Side-chain recognition between an antibody Fv and a GntR repressor

The surface covered by the antibody was largely helical, with a row of glutamates running alongside small hydrophobic side chains and a few arginines. It belonged to the probable D-xylose utilization operon transcriptional repressor (gntR) of Paenarthrobacter nicotinovorans. All structures and effects on binding described here were computed, not measured.

Target sequence: MDATSKRLTRTTVASQVRDFIVMEIAQGRLPLGAPVREMEIAAQLGTSQTPVREAFRELAALGLLESRIHVGTRVRQLAEKDLVEAVPIRSALEGIAGRLAANNYHKHAEEVRGSFEAMKEVAEGGDRRVFAAASTTFHRSVVRAAENASLLRAWNALGIEVMTILAMASSDIPLDDAAESHRPIVDALEAGDPELAEHALTHHVAAYLPATAHSNGGVDAAVQAS

Starting Fv: VH: EVQLVESGGGLVQPGGSLKLSCAASGFTFSAYAMNWVRQAPGKGLEWVARIRSTKDDYDTYYADSVKDRFTISRDDSKNTAYLQMNNLKTEDTAVYYCARIRYKQFLHFDYWGQGTLVTVSS VL: QTVVTQEPSLTVSPGGTVTLTCGSSLGAVTESFYPNWVQQKPGQAPRGLIGSTYNRHSGTPARFSGSLLGGKAALTLSGVQPEDEAEYYCLLYYNGAWVFGGGTKLTVL

Here is the predicted structure of the unmutated complex.
Amino acid sequence: MDATSKRLTRTTVASQVRDFIVMEIAQGRLPLGAPVREMEIAAQLGTSQTPVREAFRELAALGLLESRIHVGTRVRQLAEKDLVEAVPIRSALEGIAGRLAANNYHKHAEEVRGSFEAMKEVAEGGDRRVFAAASTTFHRSVVRAAENASLLRAWNALGIEVMTILAMASSDIPLDDAAESHRPIVDALEAGDPELAEHALTHHVAAYLPATAHSNGGVDAAVQAS
Amino acid sequence: EVQLVESGGGLVQPGGSLKLSCAASGFTFSAYAMNWVRQAPGKGLEWVARIRSTKDDYDTYYADSVKDRFTISRDDSKNTAYLQMNNLKTEDTAVYYCARIRYKQFLHFDYWGQGTLVTVSS
Amino acid sequence: QTVVTQEPSLTVSPGGTVTLTCGSSLGAVTESFYPNWVQQKPGQAPRGLIGSTYNRHSGTPARFSGSLLGGKAALTLSGVQPEDEAEYYCLLYYNGAWVFGGGTKLTVL
């Protein structure tokens, strides 16, 4: 059996269910902590429970859903603690991605530049959850440009869309400014400068920390006072 | 009800000019990017131009086939988008649609007008 | 120049399942290109069905679903109805510009 035949037998329904649920969470139609039922999702999407169960299992592994025996499945109630724990890991992974992507940028320029432009366009709509999804798409395009499958896999496991939603909820930054804050990343990649790209991504992702955790070392407090 | 109504199409000679209008109603026009898309007779759809909703910037984008000949603009006080077409060529003959992108659906082309026919012929 | 490629035509029986694909000359299609799907019936204006890969417009029937498959955007129709006979265009976002595919003519027999 060749690799093409095995790819053709891959379940696309379960992936579609997963992506649907992620989007419902990101758009707020499935609130954090809300129950999620296999039969209701299956009925809503016109599919059987088998691919829905597969999607639930995957989302639980990604930390977006949680299941408890005799209680059922819920969207995980994520909090500031989860952001404090995940952001340093994300920052390290994206720093590495920026360094690697700087050498490959010419092959990925349309995707990276395009996702930056899309983020700016989405910011005009003012919807913070839609912006969080567009921002995640931009960051994934940079990680993809690193051309490292292991890195992309590790990055995807962090639940980035949900973490970005939490960061946006803890910030009053105007969405246009949030979008524009990604420009240093694009500039560093276009310059082909690995060290600058690493710094730009590390610094940018570190800004997602809540103010209390972000101010370790006092640097931002000094800037704020000026 | 969302409505987009194109007007200003007609017959024009090669090298001529024409200005299309797209009158919008049923939504907050100033909050949406507006696009022009064309369809030559018997052919598929071709994106032509986009203008953003950004107030002072109104960033514009054009397909290579019309760059430097077409200008997209908008007047938010009249809920109207425009396409100024200069130096028209026979290959510009098409039905011209305006369409909007819905921000809440990410970048989703959700509503289209009925189109206006532009014929460029000697 | 960027080329977006679709099957020229496909045929499906009522109640059947069909998948339309949308490829790019630039390489794999990802969510970063914001794949959209548009339906056009003869003599009618186009109608948006799917945006941003899998997001249905509120009036889009649940039998339409969008996805990424094998490096292409995909539109899957499950339980096809006779009224689904139409031309289907995909379009991809490239750095502020949109590029349409050539369209797929879907025939429901």

Numbering is sequential along each chain. Antibody residues are marked heavy or light, and all others belong to the target. In the starting model, the second and third heavy-chain loops gathered around Glu121 and Glu124, while the first light-chain loop met Glu110, Glu111, Arg140 and Arg144. Each variant was made from the best design so far, called the template.

When heavy R52Y was introduced into the template, predicted binding was greatly weakened. Heavy Arg52 had formed a salt bridge with Glu124, lain against Glu121 and hydrogen-bonded to the backbone of Lys120. With tyrosine, the antibody could not be placed reliably, plausibly because this acidic patch needed the positive charge.

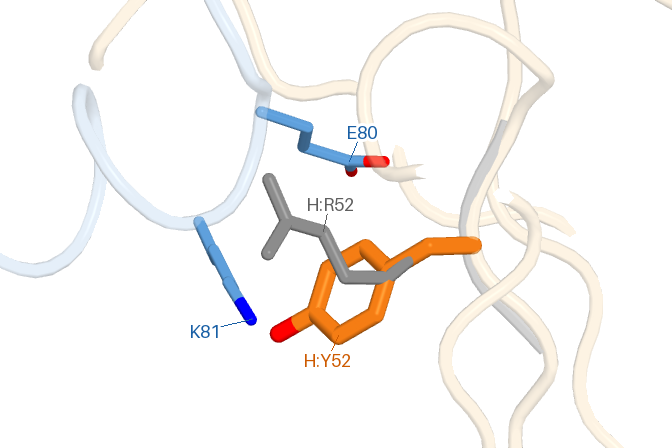
Heavy R52Y with target Glu80 and Lys81, the old binder laid onto the new pose, showing the old side chain in gray, the new in orange and target residues in blue. Each close-up shows one of several predicted models, with close polar atoms joined by dashes; some don't hold up in repeat predictions, and the text doesn't count them.

Introducing heavy Q105L kept the predicted affinity about the same, and the template was retained. Neither side chain held a steady contact with the target. The antibody shifted, gaining heavy-chain contacts with Glu121 and Glu124 while giving up light-chain packing against Thr137 and Met23, changes that may have offset one another.

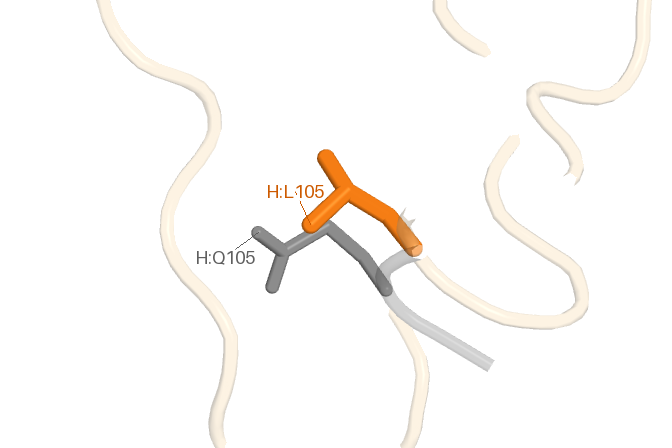
Heavy Q105L, with no target residue near enough to draw.

In silico, heavy Q105D raised affinity slightly, and this variant became the template. The aspartate made no lasting contact either, although heavy Arg50 now rested against Glu121. Leucine had produced that same contact without benefit, so the contacts did not readily explain the gain.

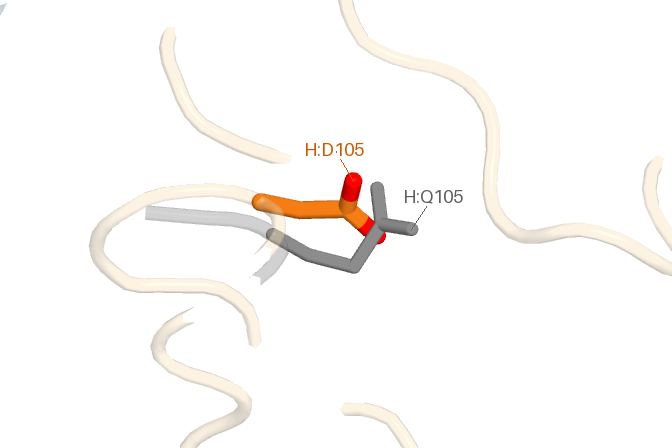
Heavy Q105D, with no target residue within drawing range.

The model suggested that light T30E/Y54A left affinity far lower than before. Light Thr30 had hydrogen-bonded to Glu111 and leaned on Arg144, and light Tyr54 had touched Asp19. The variant had no dependable binding orientation. A carboxylate beside Glu111 may have been repelled, and alanine removed an aromatic surface, but the two effects were not separated.

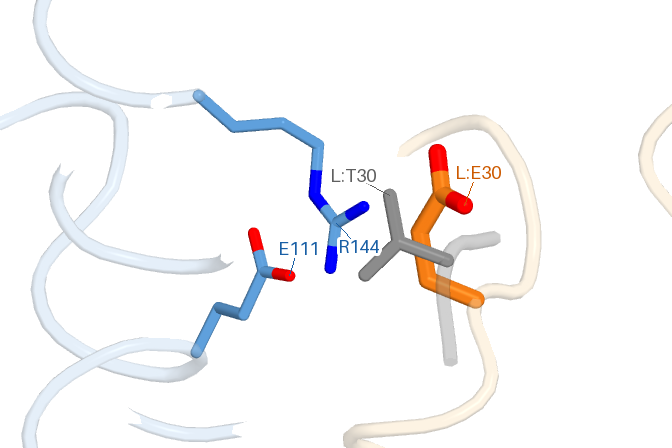
Light T30E with target Glu111 and Arg144.

The computed verdict on heavy A31H/Y103I was probably no real difference in affinity, and the template stood. Heavy His31 grazed Glu124, where alanine had made no steady contact. Heavy Tyr103 had covered Glu121, Val122 and Gly125, and isoleucine covered Val122, Glu124 and Gly125, suggesting that an aromatic ring was dispensable. Elsewhere, hydrogen bonds to Glu124 and Gln27 appeared, while heavy Phe106 left Val130 and Ala133.

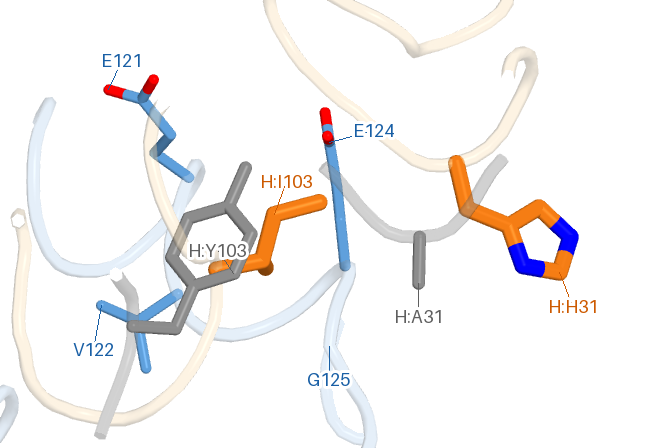
Heavy A31H/Y103I with target Glu121, Val122, Glu124 and Gly125.

When heavy A31T/K55H was introduced, modelled binding was essentially unchanged, and the pair was not kept. Heavy Thr31 only brushed Glu124. Histidine exchanged the salt bridge between heavy Lys55 and Asp176 for glancing contacts, and heavy Asp56 came near the like charge of Asp176. New contacts from heavy Tyr103 to Glu121 and Glu124 may have compensated.

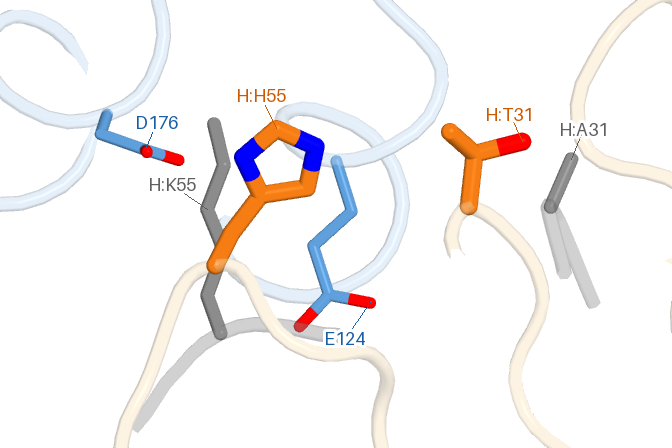
Heavy A31T/K55H with target Glu124 and Asp176.

Introducing heavy A31K/light L26T raised the predicted affinity slightly, and both replacements were carried forward. Heavy Lys31, like the alanine, had no steady partner. Light Leu26 had lain against Glu110, which threonine scarcely reached. A polar residue may have suited that carboxylate better, or lysine may have attracted the acidic surface from a distance, but neither replacement was tested alone.

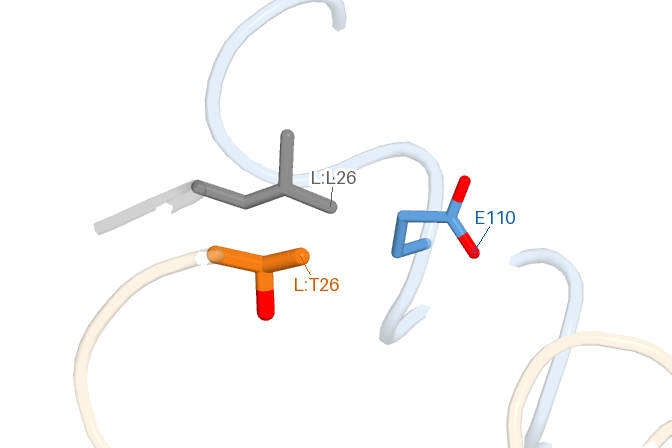
Light L26T with target Glu110.

In silico, light Y34W lowered affinity sharply. Light Tyr34 had fitted against Ala118 and Thr137, and with tryptophan no well-defined complex emerged. Small side chains allow a partner to approach a helix closely, so there was probably too little room for the larger indole.

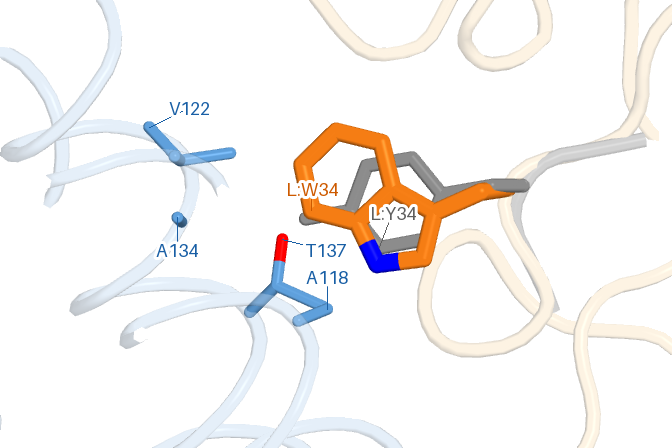
Light Y34W with target Ala118, Val122, Ala134 and Thr137.

The model suggested that heavy Y103K/light N95Y left affinity lower than before. At heavy position 103, lysine gave up the tyrosine's hydrogen bond and packing with Glu121 for a salt bridge to Glu124. Light Tyr95 kept the asparagine's contact with Arg113 and added Glu117. As the antibody shifted, heavy Arg52 gained salt bridges, but hydrogen bonds from heavy Ser53 and light Tyr93 were lost. The added ion pairs apparently did not repay the disturbance, for which either replacement could have been responsible.

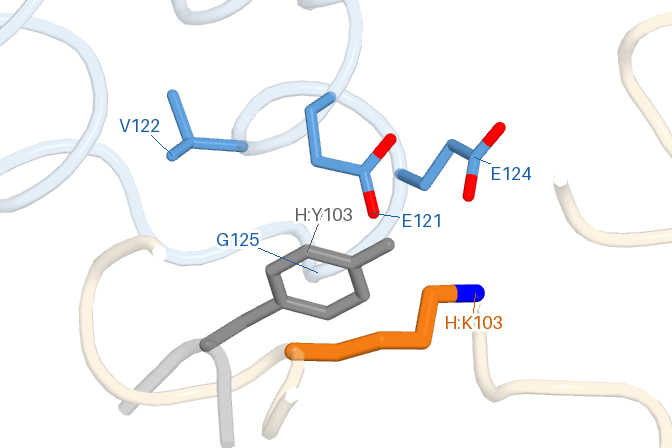
Heavy Y103K with target Glu121, Val122, Glu124 and Gly125.

For light S32Y, the prediction pointed to a large loss in affinity. Light Ser32 had sat against Glu111, hydrogen-bonding to both it and Arg144. The variant found no reliable placement, presumably because the ring crowded this junction and carried the hydroxyl too far out.

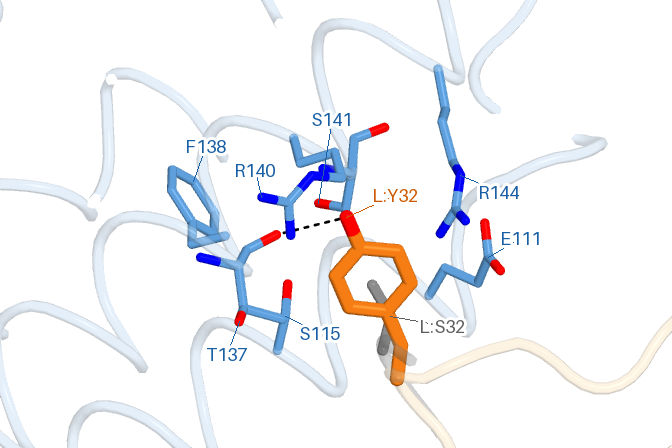
Light S32Y with target residues including Glu111, Ser115, Ser141 and Arg144.

When light S32T was introduced, predicted binding was again greatly weakened. Threonine retained a hydroxyl that could in principle have served Glu111 and Arg144, yet the complex was still poorly defined. Together with the tyrosine result, this implied a site too tight even for an added methyl group.

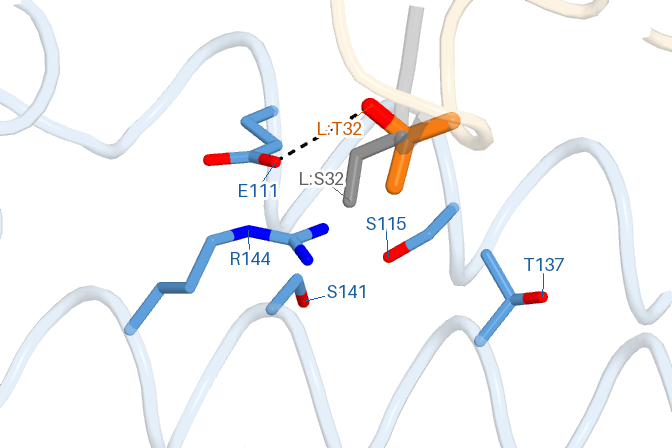
Light S32T with target Glu111, Ser115, Thr137, Ser141 and Arg144.

Introducing heavy R50D lowered the computed affinity severely. Heavy Arg50 had lain along Glu121 and formed a salt bridge with it, whereas the variant had no trustworthy binding mode. Reversing the charge probably turned an attraction into a repulsion.

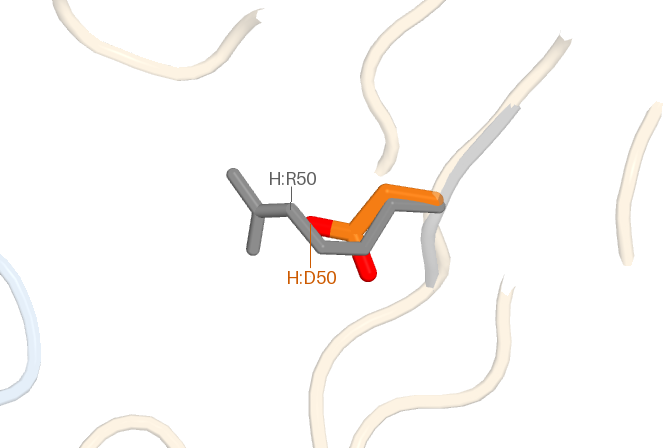
Heavy R50D, the old binder laid onto the new pose, with no target residue near enough to draw.

In silico, light F33Y/N95G raised affinity slightly, and the pair entered the template. Light Tyr33 preserved the phenylalanine's packing against Glu111 and added a hydrogen bond to Glu110. Light Gly95 gave up the contact with Arg113 and only skimmed Gly114 and Glu117. The antibody shifted, light Thr26 also hydrogen-bonded to Glu110, and light Tyr93 left Glu117. The new hydroxyl, the room left by glycine, or both may have helped.

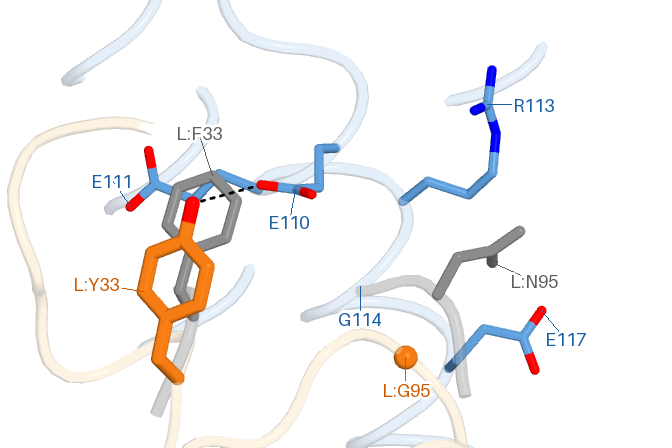
Light F33Y/N95G with target Glu110, Glu111, Arg113, Gly114 and Glu117.

The model suggested that heavy D56N left affinity higher than before, and this variant became the template. Heavy Asp56 had held its negative charge close to Glu124. Asparagine, nearly identical in shape but neutral and able to donate a hydrogen bond, settled against that glutamate and bonded to it. The gain most likely came from exchanging a repulsion for a favorable polar contact.

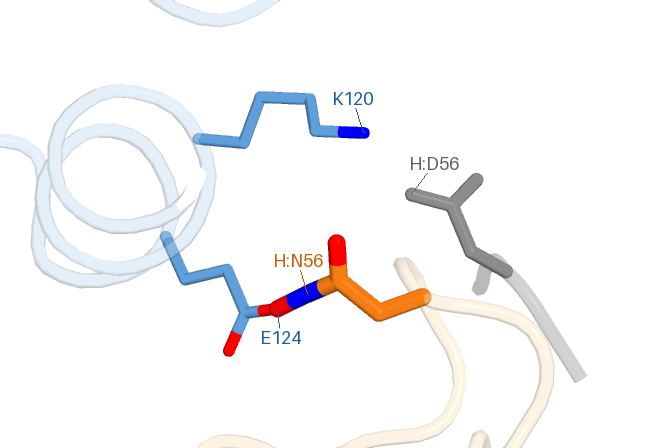
Heavy D56N with target Lys120 and Glu124.

For heavy K31N, the prediction indicated no real difference in affinity, and the lysine stayed. Both side chains merely brushed Glu124. Hydrogen bonds to Glu117 and Asp19 appeared elsewhere, while one to Glu124 and the salt bridge to Asp176 disappeared. A positive charge at heavy position 31 therefore seemed unnecessary in this template.

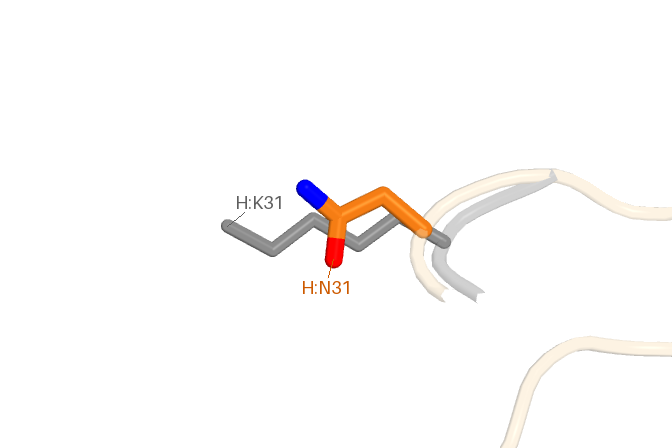
Heavy K31N, with no target residue close enough to show.

When light G95K was introduced, modelled binding was weakened. Where glycine had hardly met the target, lysine lay across Glu110, Arg113 and Gly114 and formed a salt bridge with Glu110. The antibody moved, however, and the bridges from heavy Arg52 to Glu117 and heavy Lys55 to Asp176 were lost. The local gain appeared to have been outweighed by losses across the interface.

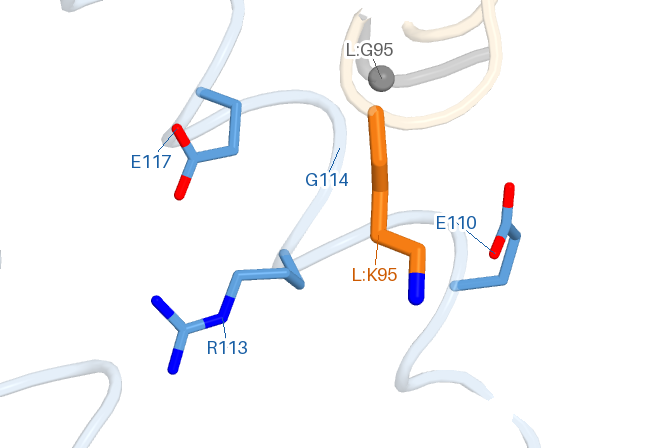
Light G95K with target Glu110, Arg113, Gly114 and Glu117.

The best design overall carried heavy A31K/D56N/Q105D and light L26T/F33Y/N95G. It was predicted to bind far better than the starting Fv, and its interface was modelled with confidence.

Final Fv: VH: EVQLVESGGGLVQPGGSLKLSCAASGFTFSKYAMNWVRQAPGKGLEWVARIRSTKNDYDTYYADSVKDRFTISRDDSKNTAYLQMNNLKTEDTAVYYCARIRYKDFLHFDYWGQGTLVTVSS VL: QTVVTQEPSLTVSPGGTVTLTCGSSTGAVTESYYPNWVQQKPGQAPRGLIGSTYNRHSGTPARFSGSLLGGKAALTLSGVQPEDEAEYYCLLYYGGAWVFGGGTKLTVL

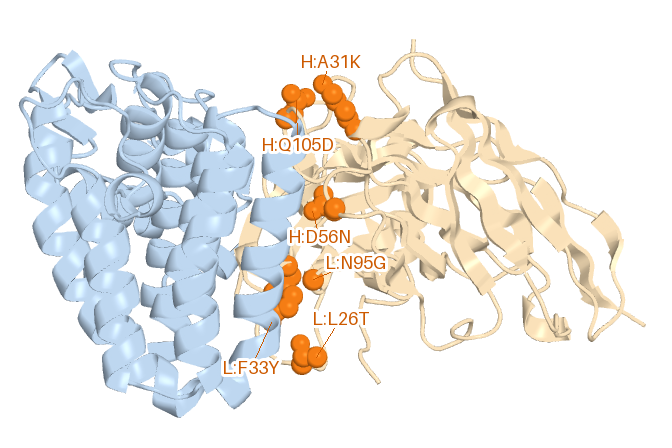
The whole final complex, with the target in pale blue, the binder in pale orange and side chains that differ from the start as orange spheres.

On this target, the predictions favored a binder that met the glutamates with well-placed cations and hydrogen-bond donors. In the heavy chain, that meant arginines at positions 50 and 52, facing Glu121 and Glu117, and a neutral amide at 56 beside Glu124. In the light chain, it meant serine at 32 between Glu111 and Arg144, and tyrosine at 34 against Ala118 and Thr137. Paired replacements gave less direct support to light Thr26, Thr30, Tyr33 and Tyr54, and to an uncharged packing residue at heavy 103. Heavy 31 was permissive, and heavy 105 showed only a slight preference for aspartate.

The predictions disfavored giving up either arginine, placing a carboxylate beside a target glutamate, and enlarging light 32 or 34. Long or bulky side chains at light 95 also appeared best avoided, since their extra contacts came with a shifted antibody and lost interactions elsewhere.